# Minibinder design against translation elongation factor-like protein

Target sequence: MGFWAKLFGRVSAEDRKTQEVGRVDTYFRKAGVVALKLNRKLEVGEEILVRGATTDFAQRVKSMQIEHEAVEAARRGAEVGIKVRYRCRPGDRVFRILPA

Starting binder sequence: NNEKEKEETKEDPDGTLTIRFEVEEKLGDDDDDNTVIYFARVRIAKSDRKKLLSFGIEKVADQFKKYQNKFASKKVNLRFARMLLRRLKKLEQ

Backbone model:
């Protein structure tokens, strides 16, 4: 592994154009769900990146809910619950990853 | 300029640095949908700091483009390179 490859690691570099969609308000540990108010629309099937002091992961939105009812899309201003793979904390930033 | 850039540095006990960068790019003046945030991460062994400082900013920016942000503009990758080299220069003083 060369000098430059070592600095950036072995993970394939993909273009990561992202747009912030909100910040985590609450993490419900038993359900594995984050609650956040969207500042940009979001749809089931989109990829999201969650980043914070102890948080750094990407996943697809598999399910999303408003007032405990499943929805396929949510608009700016909606308060949504999103099932997440890993523990999150209040204040973690949530981004949608734009298609390449 | 600094308002659109974020940098977080963590140092391991062996002197290895992990530096995470954020650069915001607006692709127009219309609304938030035209704002894109790029992320970069480098991990630098203490022994590599001087070698990295020996390169010019454009060479370093080319490497950000090659390995992490190939679709980012040259301006974005130059900003990453500038942030990295500035941090390392400060640590070597």
């Amino acid at each position: 592994m060369g000098f430059w490859a070592k600095l950036f690691g072995r993970v394939s570099a993909e273009d990561r154009k992202t747009q912030e969609v909100g910040r985590v308000d609450t993490y419900f540990r038993k359900a594995g769900v984050v609650a956040l108010k969207l500042n940009r629309k979001l749809e089931v099937g989109e990829e999201i990146l969650v980043r914070g002091a102890t948080t750094d992961f990407a996943q697809r939105v598999k399910s999303m809910q408003i007032e405990h009812e499943a929805v396929e899309a949510a608009r700016r201003g909606a308060e949504v619950g999103i099932k997440v793979r890993y523990r999150c904390r209040p204040g973690d930033r949530v981004f949608r990853i734009l298609p390449a | 300029n600094n308002e659109k850039e974020k940098e977080e540095t963590k140092e391991d006990p062996d002197g290895t640095l992990t530096i995470r960068f954020e650069v915001e790019e607006k692709l127009g003046d219309d609304d938030d949908d035209n704002t894109v945030i790029y992320f970069a991460r480098v991990r630098i062994a203490k022994s590599d700091r001087k070698k990295l400082l020996s390169f010019g900013i454009e060479k370093v920016a080319d490497q950000f483009k090659k390995y992490q942000n190939k679709f980012a503009s040259k301006k974005v990758n130059l900003r990453f390179a500038r942030m990295l080299l500035r941090r390392l220069k400060k640590l070597e003083q």

All structures here are computer models, and every effect on binding is predicted from them rather than measured.

## Step 1: V36H and I37S

Both substitutions lie in the binder's third strand, where V36 rests against target K17, and I37 pairs its backbone with target T18 and touches target F95. Predicted binding is essentially unchanged, so the starting design remains the incumbent. H36 and S37 keep these contacts, perhaps because backbone pairing depends little on these side chains.

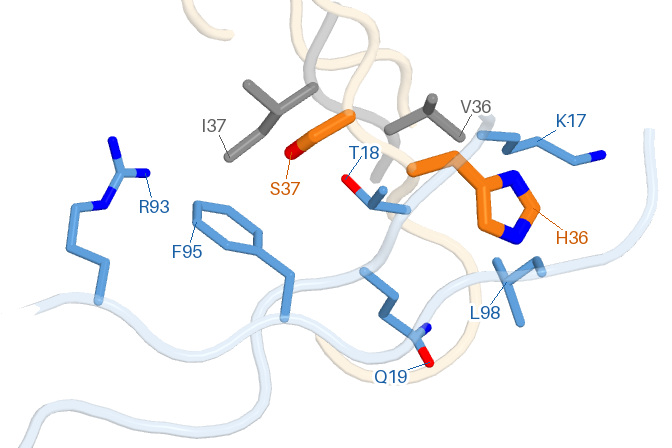
V36H and I37S near target K17, T18 and F95, with old side chains in gray, new ones in orange and target residues in blue. Only one of the repeated predictions is pictured each time, with dashes for its possible hydrogen bonds; the discussion ignores those that don't recur across predictions.

## Step 2: F39E, Y67M and Q68M

Binder F39, in the third strand, lies against target T18, L49, R51 and F95. In the binder's second helix, Y67 touches target W4, A5 and F8, and Q68 also meets F8. The variant is predicted to bind more weakly and is dropped. It cannot be placed reliably on the target. Losing aromatic packing in two regions is a plausible cause, but the effects cannot be separated.

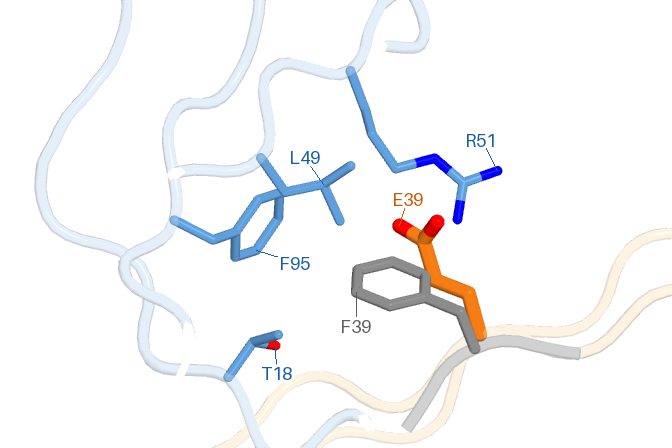
F39E overlaid on the earlier pose, beside target T18, L49, R51 and F95.

## Step 3: I37T

This substitution changes only binder I37, the strand residue that pairs with target T18 and contacts target F95. Predicted affinity increases, and the T37 design becomes the incumbent. Threonine is β-branched like isoleucine, which suits a strand, but is more polar. It keeps the same contacts, so they do not explain the gain.

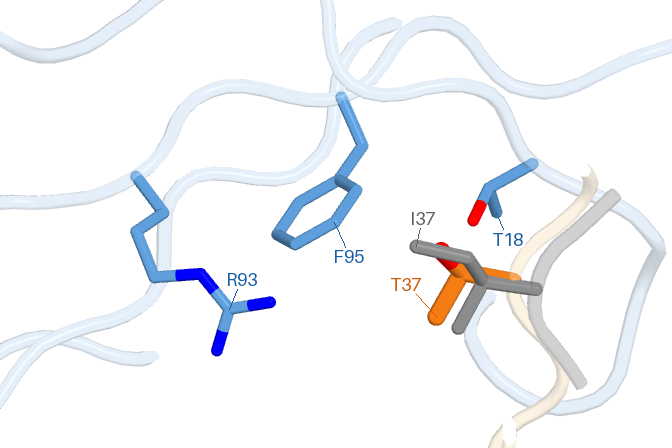
I37T beside target T18, R93 and F95.

## Step 4: T37I, F39E and F55K

Binder T37, paired with target T18, reverts to isoleucine. Charges replace binder F39, on the target's L49/F95 patch, and F55, a loop residue against target F3 and W4. The combination is predicted to be damaging, and the incumbent stays. The binder adopts a different pose, in which I37 has no stable partner, E39 makes a backbone hydrogen bond to target R10, and K55 still meets target F3 and W4. Disrupted strand pairing probably contributes.

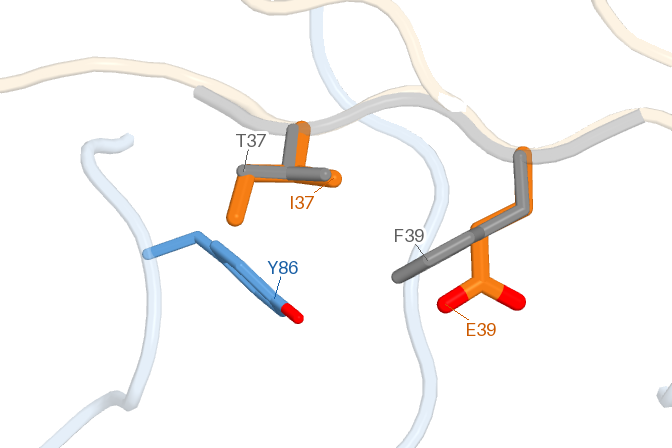
F39E and T37I with target Y86, the old binder overlaid on the new pose.

## Step 5: K6E, F39N and I44L

Binder K6, in the first strand, sits near the like-charged target R93. Binder F39 covers the target's L49/F95 patch, and I44, further along the third strand, touches target L7. Predicted binding is reduced, so none is kept. E6 finds no lasting partner, L44 still meets target L7, and N39 only grazes target E14, D15 and R16. The lost packing may outweigh any relief of charge repulsion.

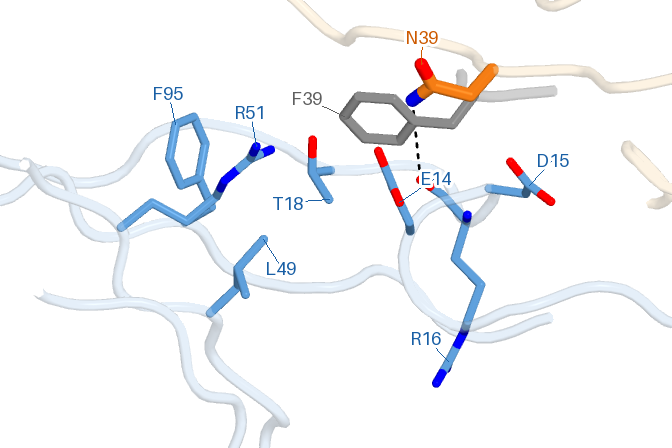
F39N among target E14, D15, R16, L49, R51 and F95.

## Step 6: F39E, K51E and F55Y

Binder F39, on the target's L49/F95 patch, changes together with first-helix K51, which touches target F3, and F55, which touches target F3 and W4. Predicted affinity decreases, and the variant is set aside. E51 holds on to target F3, but Y55 retains only target W4 and E39 has no consistent contact. Binder V36 also leaves target K17, which suggests a loosened strand.

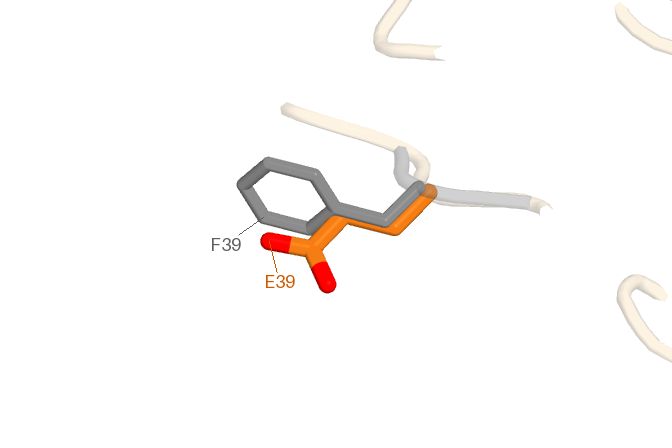
F39E, with the old binder overlaid on the new pose and no target residue near enough to draw.

## Step 7: T35Q, F39V and K51V

Binder T35, early in the third strand, brushes target T18, Q19 and R40. Valines replace binder F39, against target L49 and F95, and K51, against target F3. This design is predicted to bind much more weakly and is discarded. No dependable pose emerges. Valine may be too short to stand in for the ring, though that substitution is not isolated.

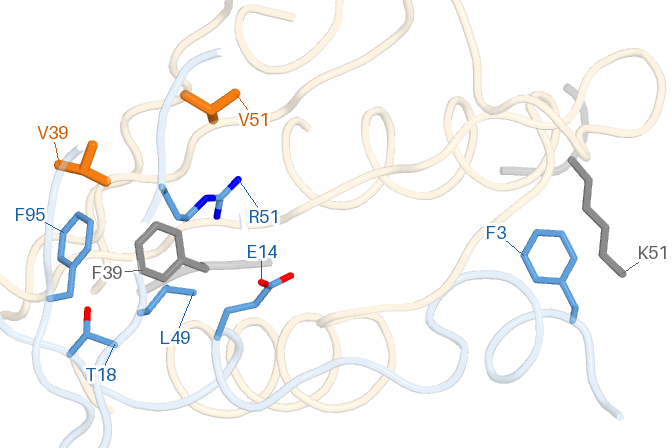
F39V and K51V overlaid on the earlier pose, near target F3, L49, R51 and F95.

## Step 8: T35R and V60I

Both binder residues make only glancing contact, T35 with target T18, Q19 and R40, and second-helix V60 with target W4. The pair is predicted to be tolerated, without displacing the incumbent. R35 remains peripheral, while the larger I60 settles against target W4, apparently to little net effect.

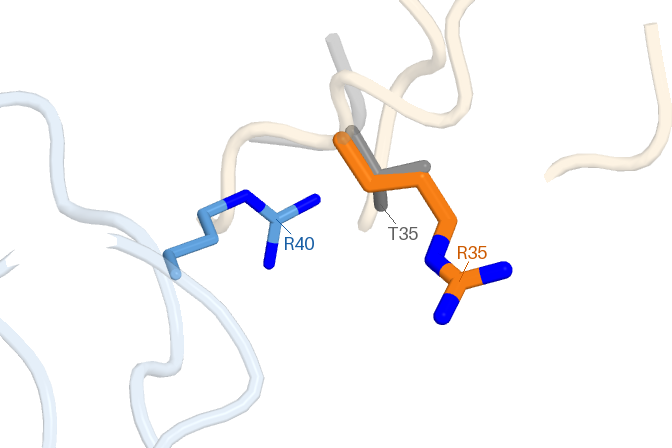
T35R beside target R40.

## Step 9: F39L, R43H, Y67R and Q68R

Binder F39 covers the target's L49/F95 patch, and R43 pairs its backbone with target L7. Binder Y67 touches target W4, A5 and F8, and Q68 contacts target F8, V11 and D15. Together the substitutions reduce predicted binding and are not retained. H43 and R67 preserve the earlier contacts, and R68 adds a salt bridge to target D15. L39, however, reaches only target E14 and R51, so lost hydrophobic contact may outweigh the new bridge.

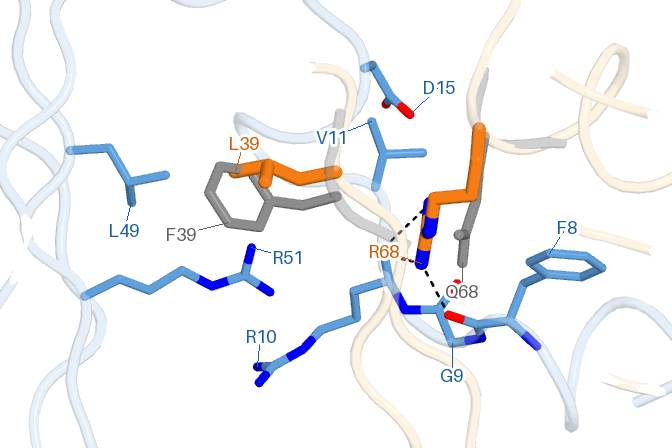
F39L and Q68R with target F8, R10, D15, L49 and R51.

## Step 10: T35I and A40K

In the binder's third strand, T35 skims target T18, Q19 and R40, while A40 has no regular partner. Predicted binding is improved, and both substitutions enter the incumbent. I35 stays marginal, K40 just reaches target E14, and binder R41 gains contact with target V11. Isoleucine's preference for strands or lysine's attraction to glutamate could help, but such light contacts leave the cause unclear.

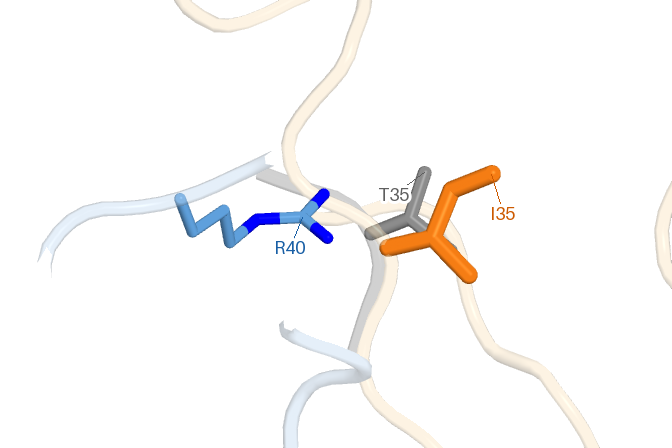
T35I beside target R40.

## Step 11: F39E, K51E and F55Y

The substitutions of step 6 recur on the new incumbent. Here binder F39 pairs its backbone with target R16 and lies against target T18, L49, R51 and F95. Binder K51 touches target F3, and F55 touches target F3 and W4. Predicted affinity decreases sharply, so the incumbent stands.

E39 keeps the backbone pairing and forms a salt bridge with target R51, and E51 and Y55 keep their predecessors' partners. However, binder positions 37 and 39 both lose target F95. The salt bridge seems insufficient to replace that packing in this setting.

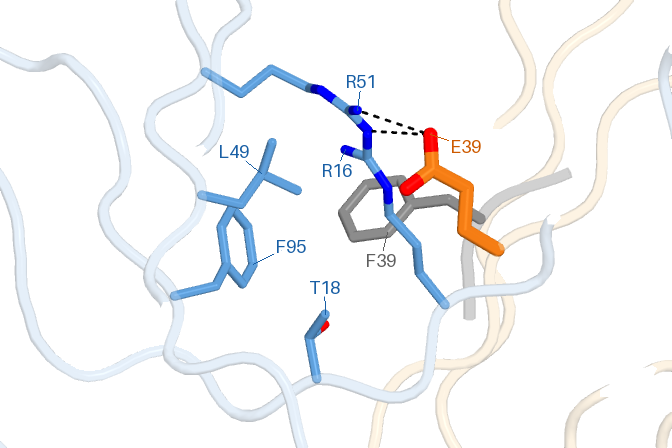
F39E among target R16, T18, L49, R51 and F95.

## Step 12: K51E, F64I and Q68K

Binder K51 touches target F3, while in the second helix F64 meets target F8 and Q68 meets target D15. The set is predicted to be advantageous and is carried forward. E51 and I64 keep the same partners, and binder V60 now sits against target W4 and F8. K68 lies against target F8 and forms a salt bridge with target D15. Lysine's long chain and charged tip plausibly suit this mixed surface, although no one substitution can take the credit.

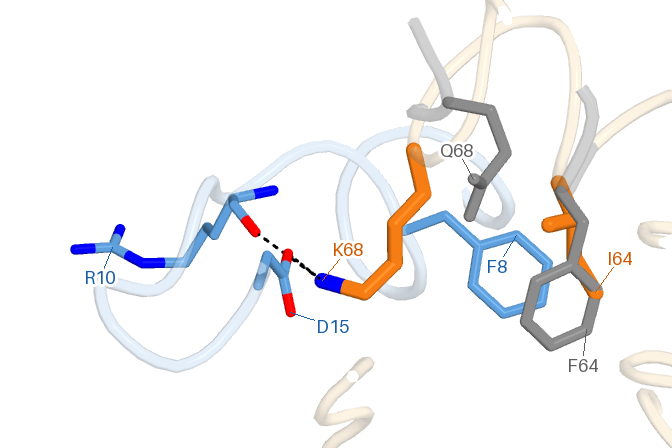
Q68K and F64I near target F8, R10 and D15, the old binder overlaid on the new pose.

## Step 13: I44T

Binder I44, in the third strand, makes hydrophobic contact with target L7. With threonine there, predicted binding is greatly reduced, and isoleucine stays. The modelled complex is too uncertain to show new contacts. A smaller, polar side chain probably fits poorly against the leucine, and it might also unsettle the binder's fold.

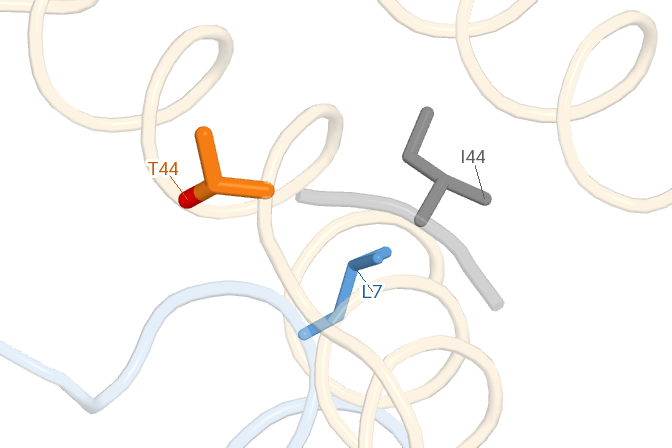
I44T overlaid on the earlier pose, beside target L7.

## Step 14: R20K, V36R, T37K and Y67E

Binder R20, in the second strand, forms a salt bridge with target E14. Binder V36 and T37 run along target K17 and T18, and Y67 covers target W4, A5, F8 and G9. The variant is predicted to bind far more weakly and is dropped. Its placement is unresolved. Positive charges near target K17 and a carboxylate facing aromatic rings are both possible causes.

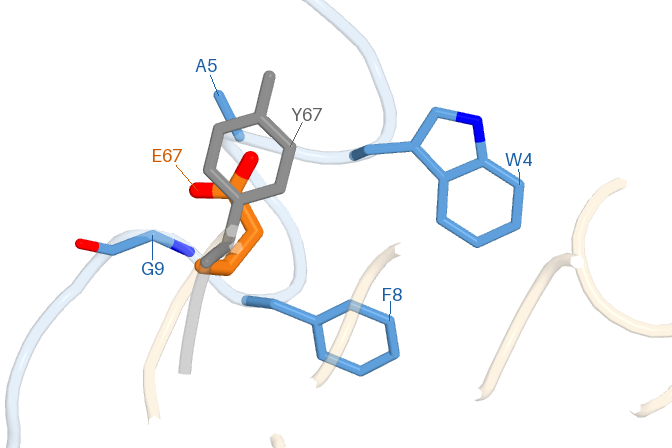
Y67E overlaid on the earlier pose, near target W4, A5, F8 and G9.

## Step 15: L52F

L52, in the binder's first helix, nestles against target F3, W4 and L7. Phenylalanine is predicted to be damaging, so leucine remains. F52 keeps those neighbors and also reaches target F8, so the contacts alone do not explain the loss. The rigid ring may crowd an already filled space.

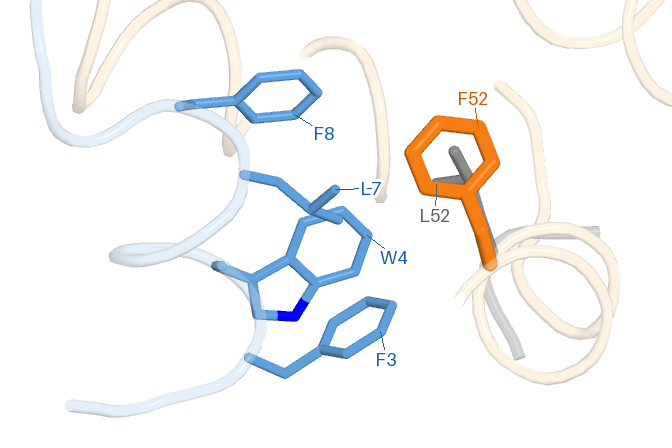
L52F among target F3, W4, L7 and F8.

## Step 16: E22R, D33P, I35R and F39E

Binder E22, in the second strand, forms a salt bridge with target R93. Binder loop residue D33 bridges to target R76 and makes a backbone hydrogen bond to target R40. Binder I35 grazes target T18, Q19 and R40, and F39 contacts target R16, T18, L49, R51 and F95. The variant is predicted to bind more tightly and becomes the incumbent.

R35 pairs its backbone with target E20, extending the strand pairing, and E39 forms salt bridges with target R16 and R51. P33 keeps the bond to target R40, while binder D32 now bridges to target R40 and R76, and binder E24 to target R93. Binder R22 rests against target R51 and R35 lies near target R93, despite their like charges. The longer pairing and wider charge network may together offset the lost ring, but their contributions are not separable.

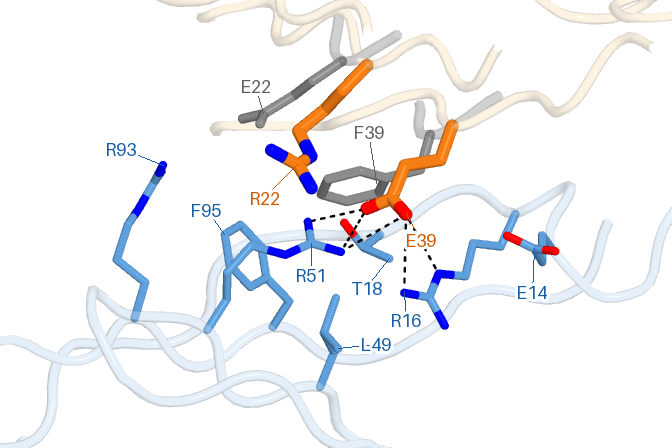
F39E and E22R among target R16, L49, R51, R93 and F95.

## The resulting design

The best design comes from step 16 and is predicted to bind far more tightly than the start, with a confidently modelled interface. It carries E22R, D33P, T35R, I37T, F39E, A40K, K51E, F64I and Q68K.

Final sequence: NNEKEKEETKEDPDGTLTIRFRVEEKLGDDDDPNRVTYEKRVRIAKSDRKELLSFGIEKVADQIKKYKNKFASKKVNLRFARMLLRRLKKLEQ

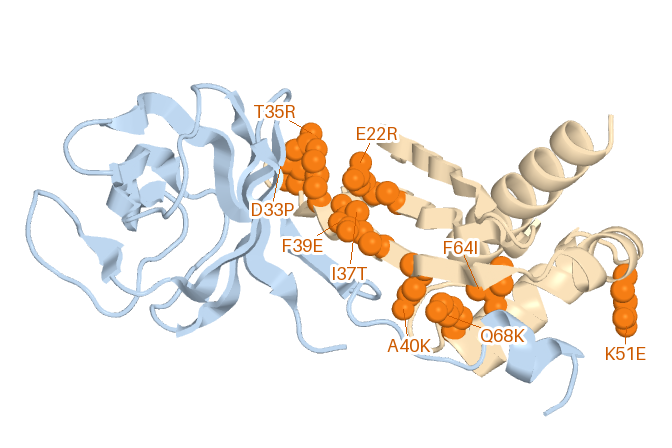
The whole final complex, with the target in pale blue, the binder in pale orange and side chains that differ from the start as orange spheres.

## What this target wants from a binder

The predictions favor a close hydrophobic fit around the target's helical F3, W4, L7 and F8, supplied by binder V42, I44, L52, F55, V60, I64 and Y67. The clearest preferences are isoleucine over polar threonine at 44 and leucine over bulky phenylalanine at 52. At the rim, binder D48 and K68 complement target K6 and D15.

They also favor backbone pairing of binder positions 35, 37 and 39 with target E20, T18 and R16, with threonine preferred to isoleucine at 37. Position 39 takes either phenylalanine against target L49 and F95, or glutamate bridging target R16 and R51. Glutamate appears in an improved design only alongside extended pairing and salt bridges from binder E24 and D32 to target arginines.

The predictions argue against removing the ring at 39 without such support. More tentatively, they argue against replacing binder F55 or Y67, which change only in combination with other substitutions and always with weaker predicted binding.